Mutating a minibinder against a HicB-like antitoxin domain protein

A lone tryptophan, set on a strand, is the landmark of this binding site, which also takes in neighbouring strands, loops and one face of a helix. The target is a HicB-like antitoxin domain-containing protein from the bacterial candidate phyla, and the sequence shown may be one domain of it.

Target sequence: MKKTIKELQFKVIIEQDEDGWYVASVPELEGCYTQGKTVEQVRERIKEVIRLVLETDKTAIKAKLQHPISTPNFLGIEDISIQYA

Starting minibinder, 92 residues: SEEEINRMMAVSGFLIFAGDTRMPELRERALEYAARKAQEELGLGPEEARRVAERAAERLKREFEKDPEGRMSFREVNRLAVRIHEEVYRGR

The predicted pose of the binder on its target:
Amino acid sequence: MKKTIKELQFKVIIEQDEDGWYVASVPELEGCYTQGKTVEQVRERIKEVIRLVLETDKTAIKAKLQHPISTPNFLGIEDISIQYA
Amino acid sequence: SEEEINRMMAVSGFLIFAGDTRMPELRERALEYAARKAQEELGLGPEEARRVAERAAERLKREFEKDPEGRMSFREVNRLAVRIHEEVYRGR
């Protein structure tokens, strides 16, 4: 009997470090991150790390199957400056 | 080279899990992912790719043991993983 394929969505935070390399992380999955020269590379690479976690962490996959589509909708992350003296 | 370092970065996420003392159950599978990726990206043979992954993961584990409070950021962890991978790869 063939397996049913489900779409699972994860929020991914992508940042550029001071050396210009990109770093991707997945807040829902502890320790799930990767690096690369371009945003496109880290987007592809992070999928492979997510797959490893889902194959080996039964708790993570069970939790994600309860809410397979990422919610709530993302509105933004921004840097807020405060002067301090 | 930057291109070689970039290819090693493709392996780093797996190496970090393989060295993570908090999730020892992930070690073997993470090493399998790291070795397969190293074969794909760095052209290593299967035995050599596995040996490099194991050595890098063991060195990462030692570094994580020096930081029991988890004070390193995820960026610092990633840089450490790539640096250790490069050192092991060049000394293979």

All structures and effects on binding here are computed, not measured. Each variant is made from the working design, meaning the best design so far, and is compared with it. Mutations are always in the binder. Both chains have a Tyr33 and a Lys37, so watch which is meant.

1. Q: Is there any binding benefit from R29M? A: None. It is predicted to be a major liability. In binder helix 2, Arg29 lies against target Leu52 and Thr56 and forms a salt bridge with Glu55. Methionine has no charge to offer that glutamate, which may explain the drop, but the variant yields no reliable bound structure to check.

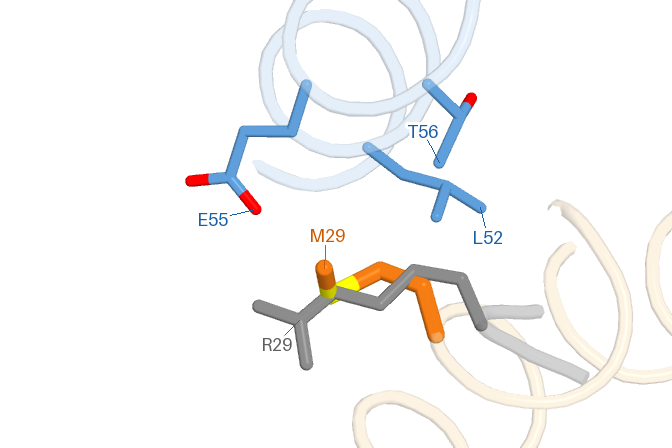
R29M beside target Leu52, Glu55 and Thr56, with the old side chain in gray, the new one in orange and target residues in blue. Each close-up shows one of several predicted models, with close polar atoms joined by dashes; a bond that most other predictions lack is treated as absent in the text.

2. Q: How would you characterise the impact of M9V on the bound state? A: The modelled bound state is greatly destabilised. Met9, in binder helix 1, rests on target Trp21, Gln35 and Gly36. The variant cannot be placed on the target with confidence. Valine is shorter, branches near the backbone and suits helices less well, so lost reach and a less stable helix are both plausible causes.

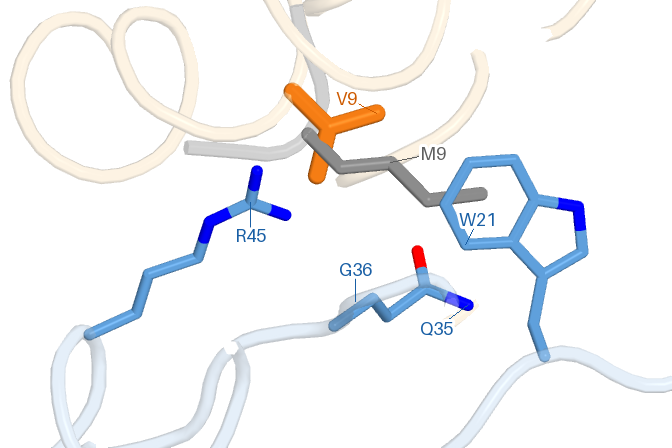
M9V with target Trp21, Gln35, Gly36 and Arg45.

3. Q: Does the I16T variant enhance binding to the target? A: No, it reduces predicted binding. Ile16 in binder helix 1 only grazes target Tyr33, and the variant's placement is uncertain, so the contacts explain little. A polar threonine may support the helix or its hydrophobic surroundings less well.

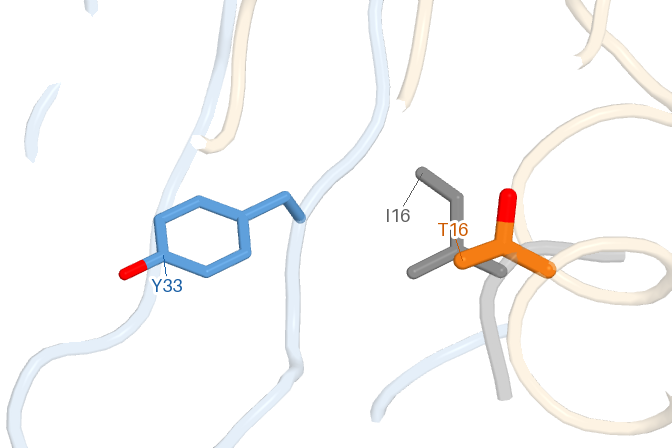
I16T next to target Tyr33.

4. Q: Does N6A bring any binding benefit? A: None. The computed penalty is large. Asn6 in binder helix 1 sits against target Trp21 and Lys37 and hydrogen-bonds to Gln41, Arg45 and the backbone of that lysine, while its own backbone also bonds to Arg45. No dependable complex emerges with alanine, probably because a methyl group cannot supply the amide's hydrogen bonds.

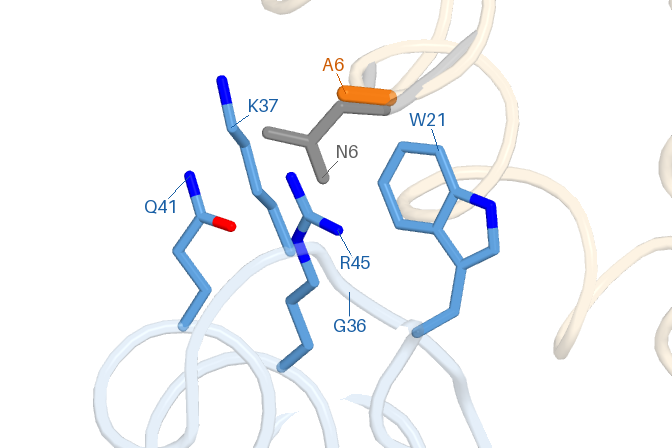
N6A overlaid on the working design's pose, with target Trp21, Lys37, Gln41 and Arg45.

5. Q: What does F74A do to the bound state? A: It is predicted to stabilise it, and the mutation joins the working design. Phe74 in binder helix 4 touches target Val23 and Tyr33, whereas alanine keeps only the tyrosine. Elsewhere, binder Ala30 meets target Leu52, and binder Glu40 no longer sits near the like charge of target Glu48. Removing the bulky ring may let the whole binder settle more comfortably.

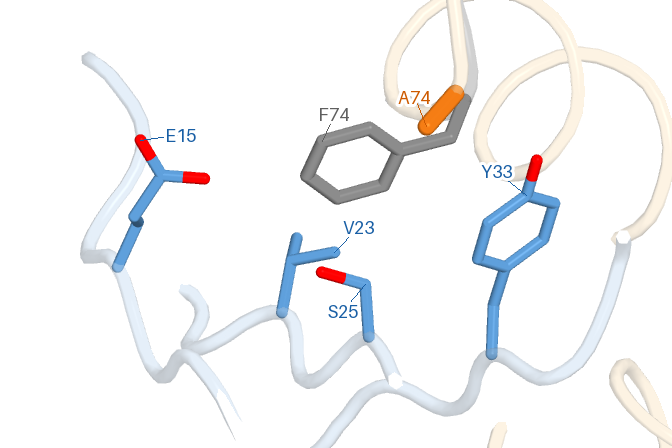
F74A among target Glu15, Val23, Ser25 and Tyr33.

6. Q: Does Y33H enhance binding? A: No, binding is expected to weaken. The binder's Tyr33, in helix 2, leans on target Leu52 and Glu55 and hydrogen-bonds to the latter. Histidine retains the bond and the leucine contact but loses the packing against Glu55. Binder Ala30 also leaves Leu52, although binder Ile16 and Arg75 gain contacts. The smaller ring seems to cover the target helix less well.

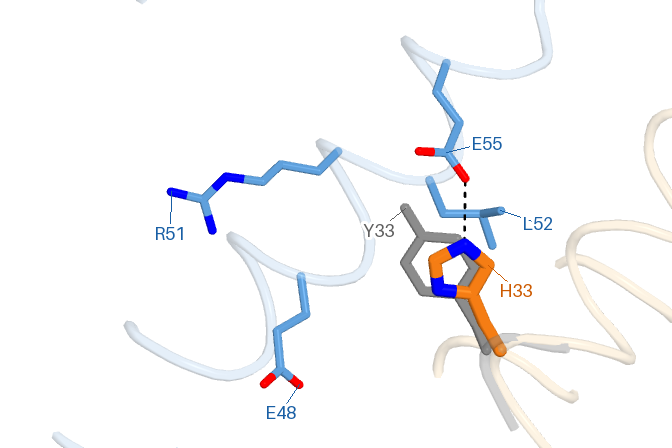
Y33H facing target Glu48, Arg51, Leu52 and Glu55.

7. Q: Any binding benefit from M9Q? A: None. It is a predicted liability. Glutamine reaches target Trp21 and Gln35 just as binder Met9 does. Elsewhere, binder Asn6 loses its packing against target Lys37, while the helix 4 arginines gain contacts. Since position 9 keeps its partners, the likely difference is chemical: a polar amide costs more to bury beside tryptophan than methionine does.

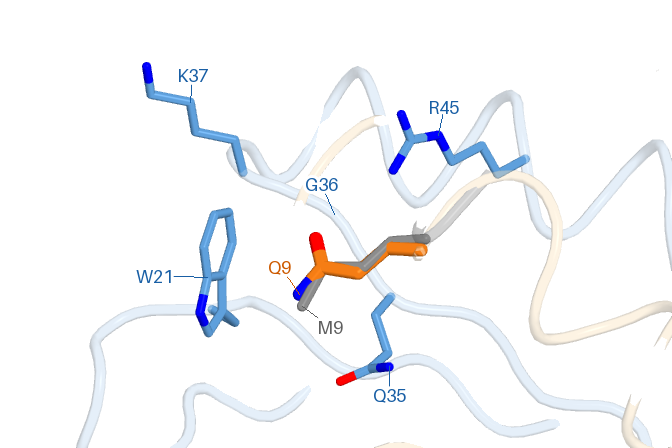
M9Q near target Trp21, Gln35 and Gly36.

8. Q: How does N6E affect the bound state? A: The computed bound state is destabilised. Glutamate at binder position 6 still touches target Lys37 but gives up Trp21 and all the asparagine's hydrogen bonds. Binder Ala10 and Phe17 lose contacts too, and a new bond from binder Ser12 to target Gln35 does not make up the difference. Glutamate is longer and cannot donate side-chain hydrogen bonds, so it probably fits this polar cluster poorly.

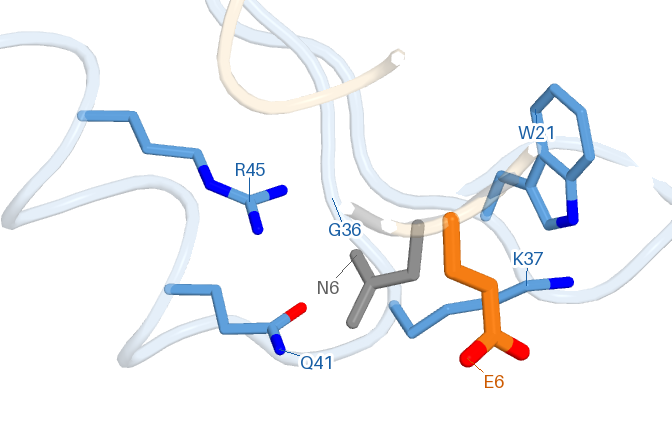
N6E with target Trp21, Lys37, Gln41 and Arg45.

9. Q: Does the R22K variant bind the target better? A: No, predicted binding falls. Arg22, in the binder loop after helix 1, forms a salt bridge with target Glu30. Lysine finds no lasting partner, and binder Phe17 slips off target Gly31. The charge is unchanged, so arginine's reach and broad guanidinium group appear to matter.

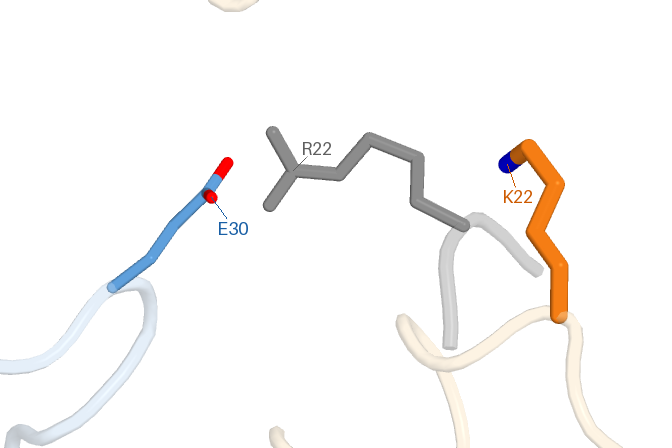
R22K beside target Glu30.

10. Q: Is anything gained in binding from A74M? A: Nothing. It is modelled as a liability. Methionine touches target Tyr33 as binder Ala74 does, and no other contact changes, so contacts alone do not account for the result. With both phenylalanine and methionine ranking below alanine, this position seems to prefer a small side chain.

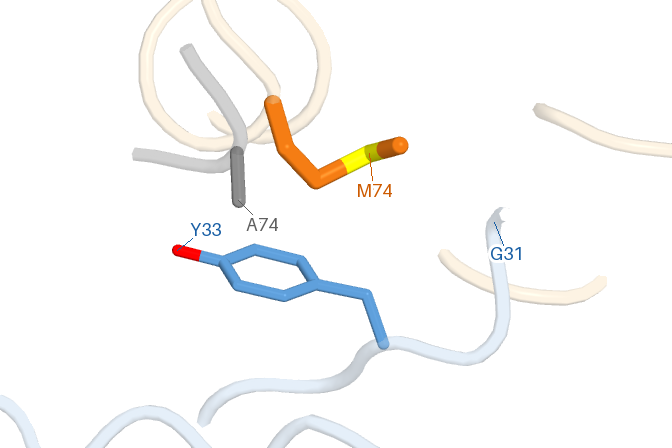
A74M alongside target Gly31 and Tyr33.

11. Q: What is the impact of R29M on the bound state now that the binder carries Ala74? A: The bound state is again predicted to be destabilised. Methionine preserves the packing against target Leu52 and Thr56 but loses the salt bridge to Glu55, suggesting that arginine's charge matters. Among other shifts, binder Phe17 parts from target Cys32 and Val49, and binder Asp20 approaches the like-charged target Glu30.

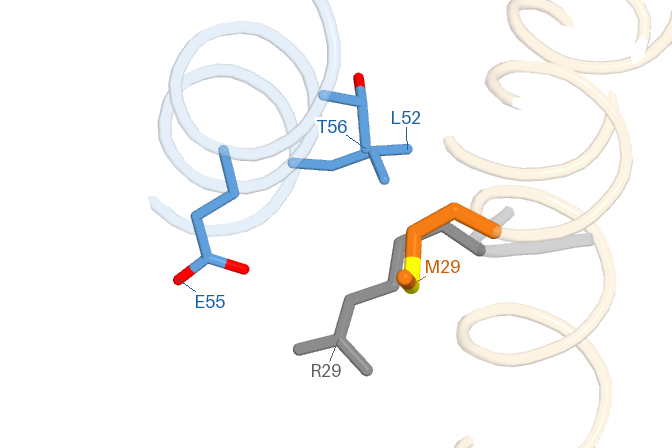
R29M with target Leu52, Glu55 and Thr56.

12. Q: Does N6R strengthen binding? A: No, it sharply reduces predicted binding. The hydrogen-bonded arrangement around binder Asn6 gives way to a complex too uncertain to interpret. Arginine is probably too long for this spot, and it would bring positive charge close to target Lys37 and Arg45.

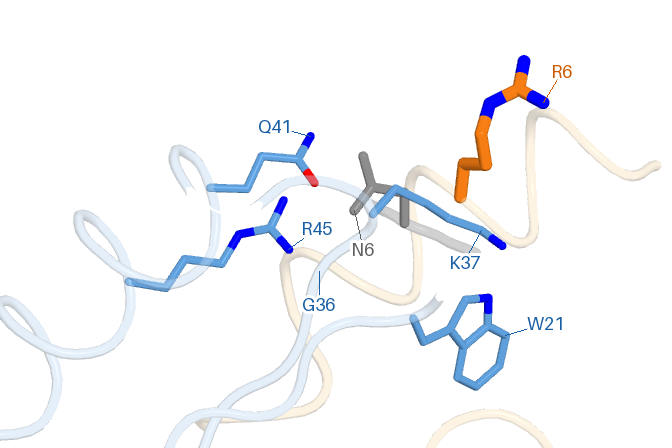
N6R amid target Trp21, Lys37, Gln41 and Arg45.

13. Q: Does K37E offer any binding benefit? A: None. It is a severe predicted liability. The binder's Lys37, in helix 2, forms a salt bridge with target Glu48. The variant has no trustworthy binding geometry, but reversing the charge would be expected to turn that attraction into repulsion.

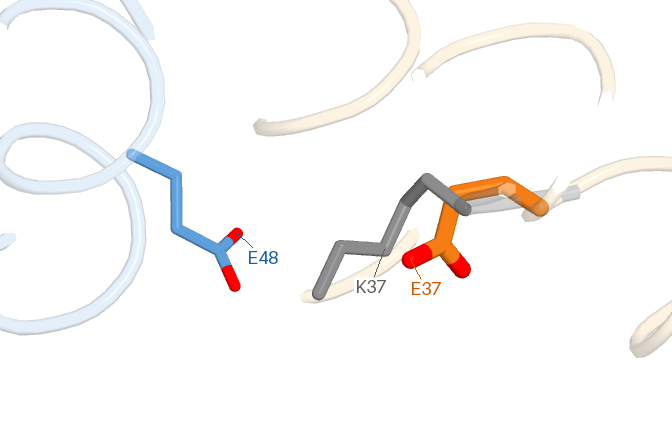
K37E overlaid on the working design's pose, next to target Glu48.

14. Q: How would you describe the effect of L26N on the bound state? A: The modelled bound state is strongly destabilised. Leu26 in binder helix 2 rests against target Thr56, while the variant's contacts cannot be read with confidence. Asparagine is polar and a poorer helix former, so it may disturb both the packing and the binder's own structure.

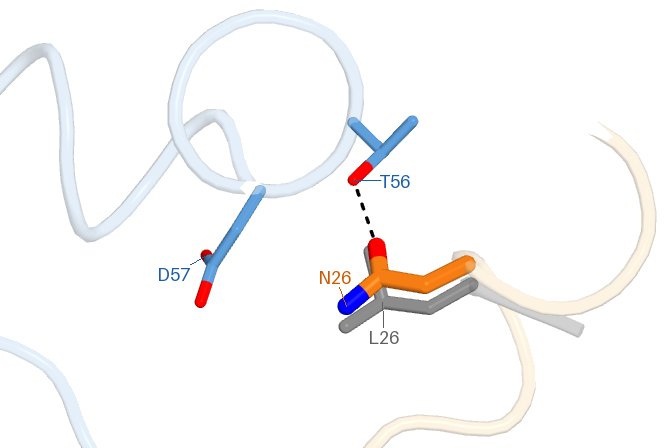
L26N near target Thr56 and Asp57.

15. Q: Does the N78E variant enhance binding? A: No, computed binding is weaker. Asn78 in binder helix 4 touches target Tyr33 and Gln35, with a backbone hydrogen bond to Gln35. Glutamate keeps the packing, extends it to target Thr34 and trades that bond for one to the Thr34 backbone. The contacts do not explain the drop, though partly burying a negative charge may be costly.

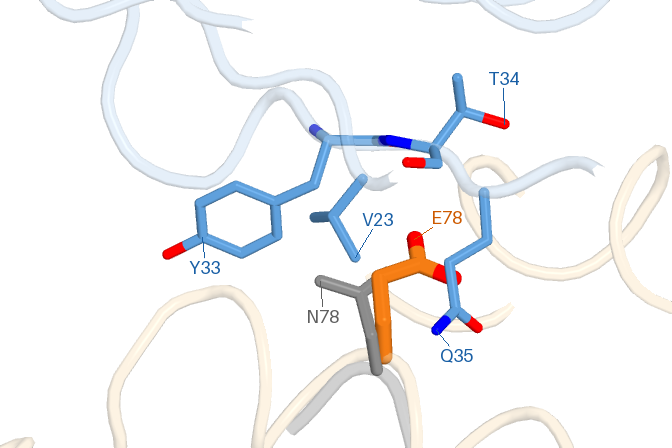
N78E with target Val23, Tyr33, Thr34 and Gln35.

16. Q: Any binding benefit from M23N? A: No clear benefit or harm is predicted, and the working design keeps Met23. This binder loop residue only brushes target Glu30 and Asp57, and asparagine makes no persistent contact. Some packing is gained elsewhere and some lost. The position appears to contribute little in this design.

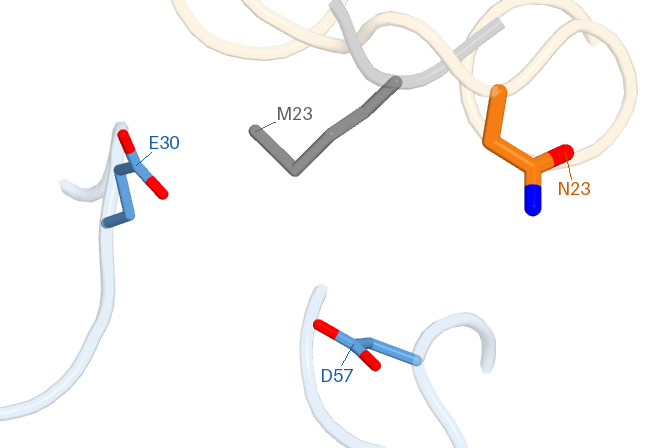
M23N beside target Glu30 and Asp57.

17. Q: How does the bound state respond to D20M? A: It is predicted to be stabilised, and Met20 is carried forward. Asp20 in binder helix 1 has no stable partner, whereas methionine lies against target Gly31 and Tyr33. Binder Ile16 also engages that tyrosine, although binder Asn6 loses target Lys37 and binder Phe17 loses target Cys32. The gain could come from the new packing or from removing an acid near target Glu30.

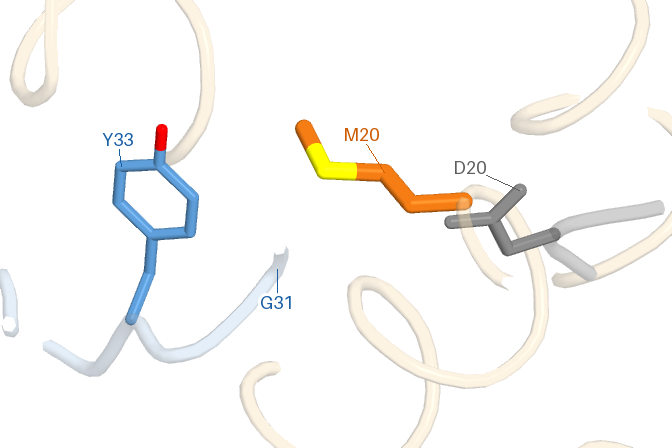
D20M next to target Gly31 and Tyr33.

18. Q: Does F17L improve binding to the target? A: Yes, it enhances predicted binding and enters the working design. Leucine in binder helix 1 keeps the phenylalanine's partners, target Gly31, Leu52 and Val53. Binder Met23 now reaches target Thr56 and Asp57, and binder Leu26 reaches target Val53, while binder Ala10 and Arg29 lose some packing. The smaller side chain may let the neighbouring loop and helix 2 close in.

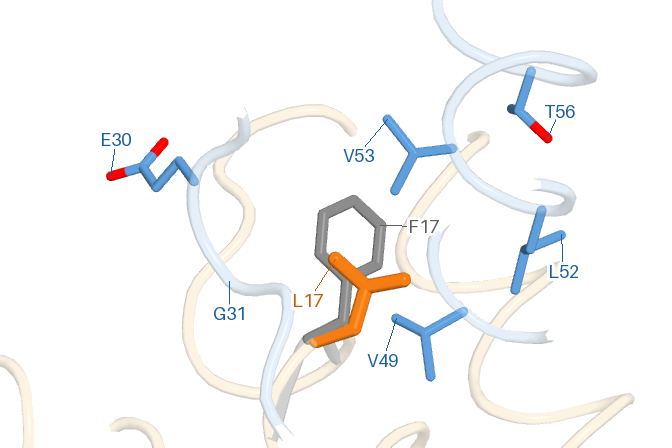
F17L among target Gly31, Val49, Leu52, Val53 and Thr56.

19. Q: Is there a binding benefit from M20A? A: The prediction shows little benefit or harm, so Met20 stays. Alanine gives up the methionine's packing against target Gly31 and Tyr33 and merely skims Glu30 and Gly31. This suggests that D20M helps more by removing the aspartate than by adding hydrophobic contact.

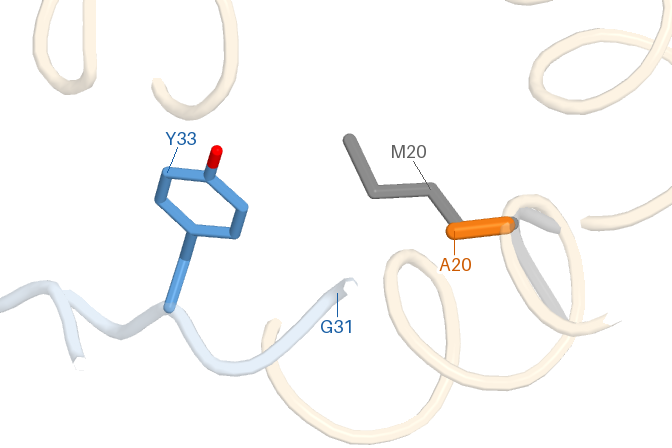
M20A with target Gly31 and Tyr33.

The best design overall carries F17L+D20M+F74A. Its predicted binding is far better than that of the starting design, and its interface is modelled with confidence.

Final sequence: SEEEINRMMAVSGFLILAGMTRMPELRERALEYAARKAQEELGLGPEEARRVAERAAERLKREFEKDPEGRMSAREVNRLAVRIHEEVYRGR

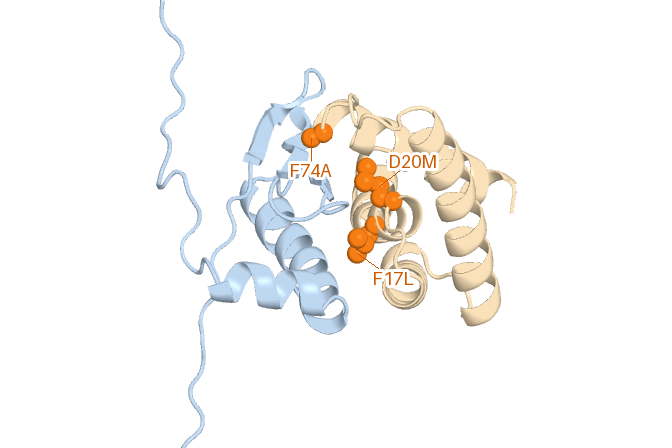
The whole final complex, with the target in pale blue, the binder in pale orange and the side chains changed by F17L+D20M+F74A as orange spheres.

What does this target want from a binder? Around target Trp21, the predictions favour a long, flexible hydrophobic side chain at binder position 9 and a short amide at position 6. Methionine outranks valine and glutamine at the former. At the latter, asparagine hydrogen-bonds to target Gln41 and Arg45 and outranks alanine, glutamate and arginine.

Along the target helix, they favour hydrophobic packing bordered by polar partners. Binder Leu17 and Leu26 cover target Leu52 and Val53, binder Arg29 and Tyr33 engage target Glu55, and binder Lys37 pairs with target Glu48. Arginine is also preferred to lysine at binder position 22, although its salt bridge is not among the final contacts.

Around target Tyr33, the preferred binder residues are a hydrophobic Ile16, a small Ala74, a neutral Asn78 and an uncharged residue at position 20, where methionine and alanine do about equally well. The predictions argue against acids at binder positions 6, 20, 37 and 78, polar replacements at 9, 16 and 26, loss of the charge at 29, and large side chains at 74.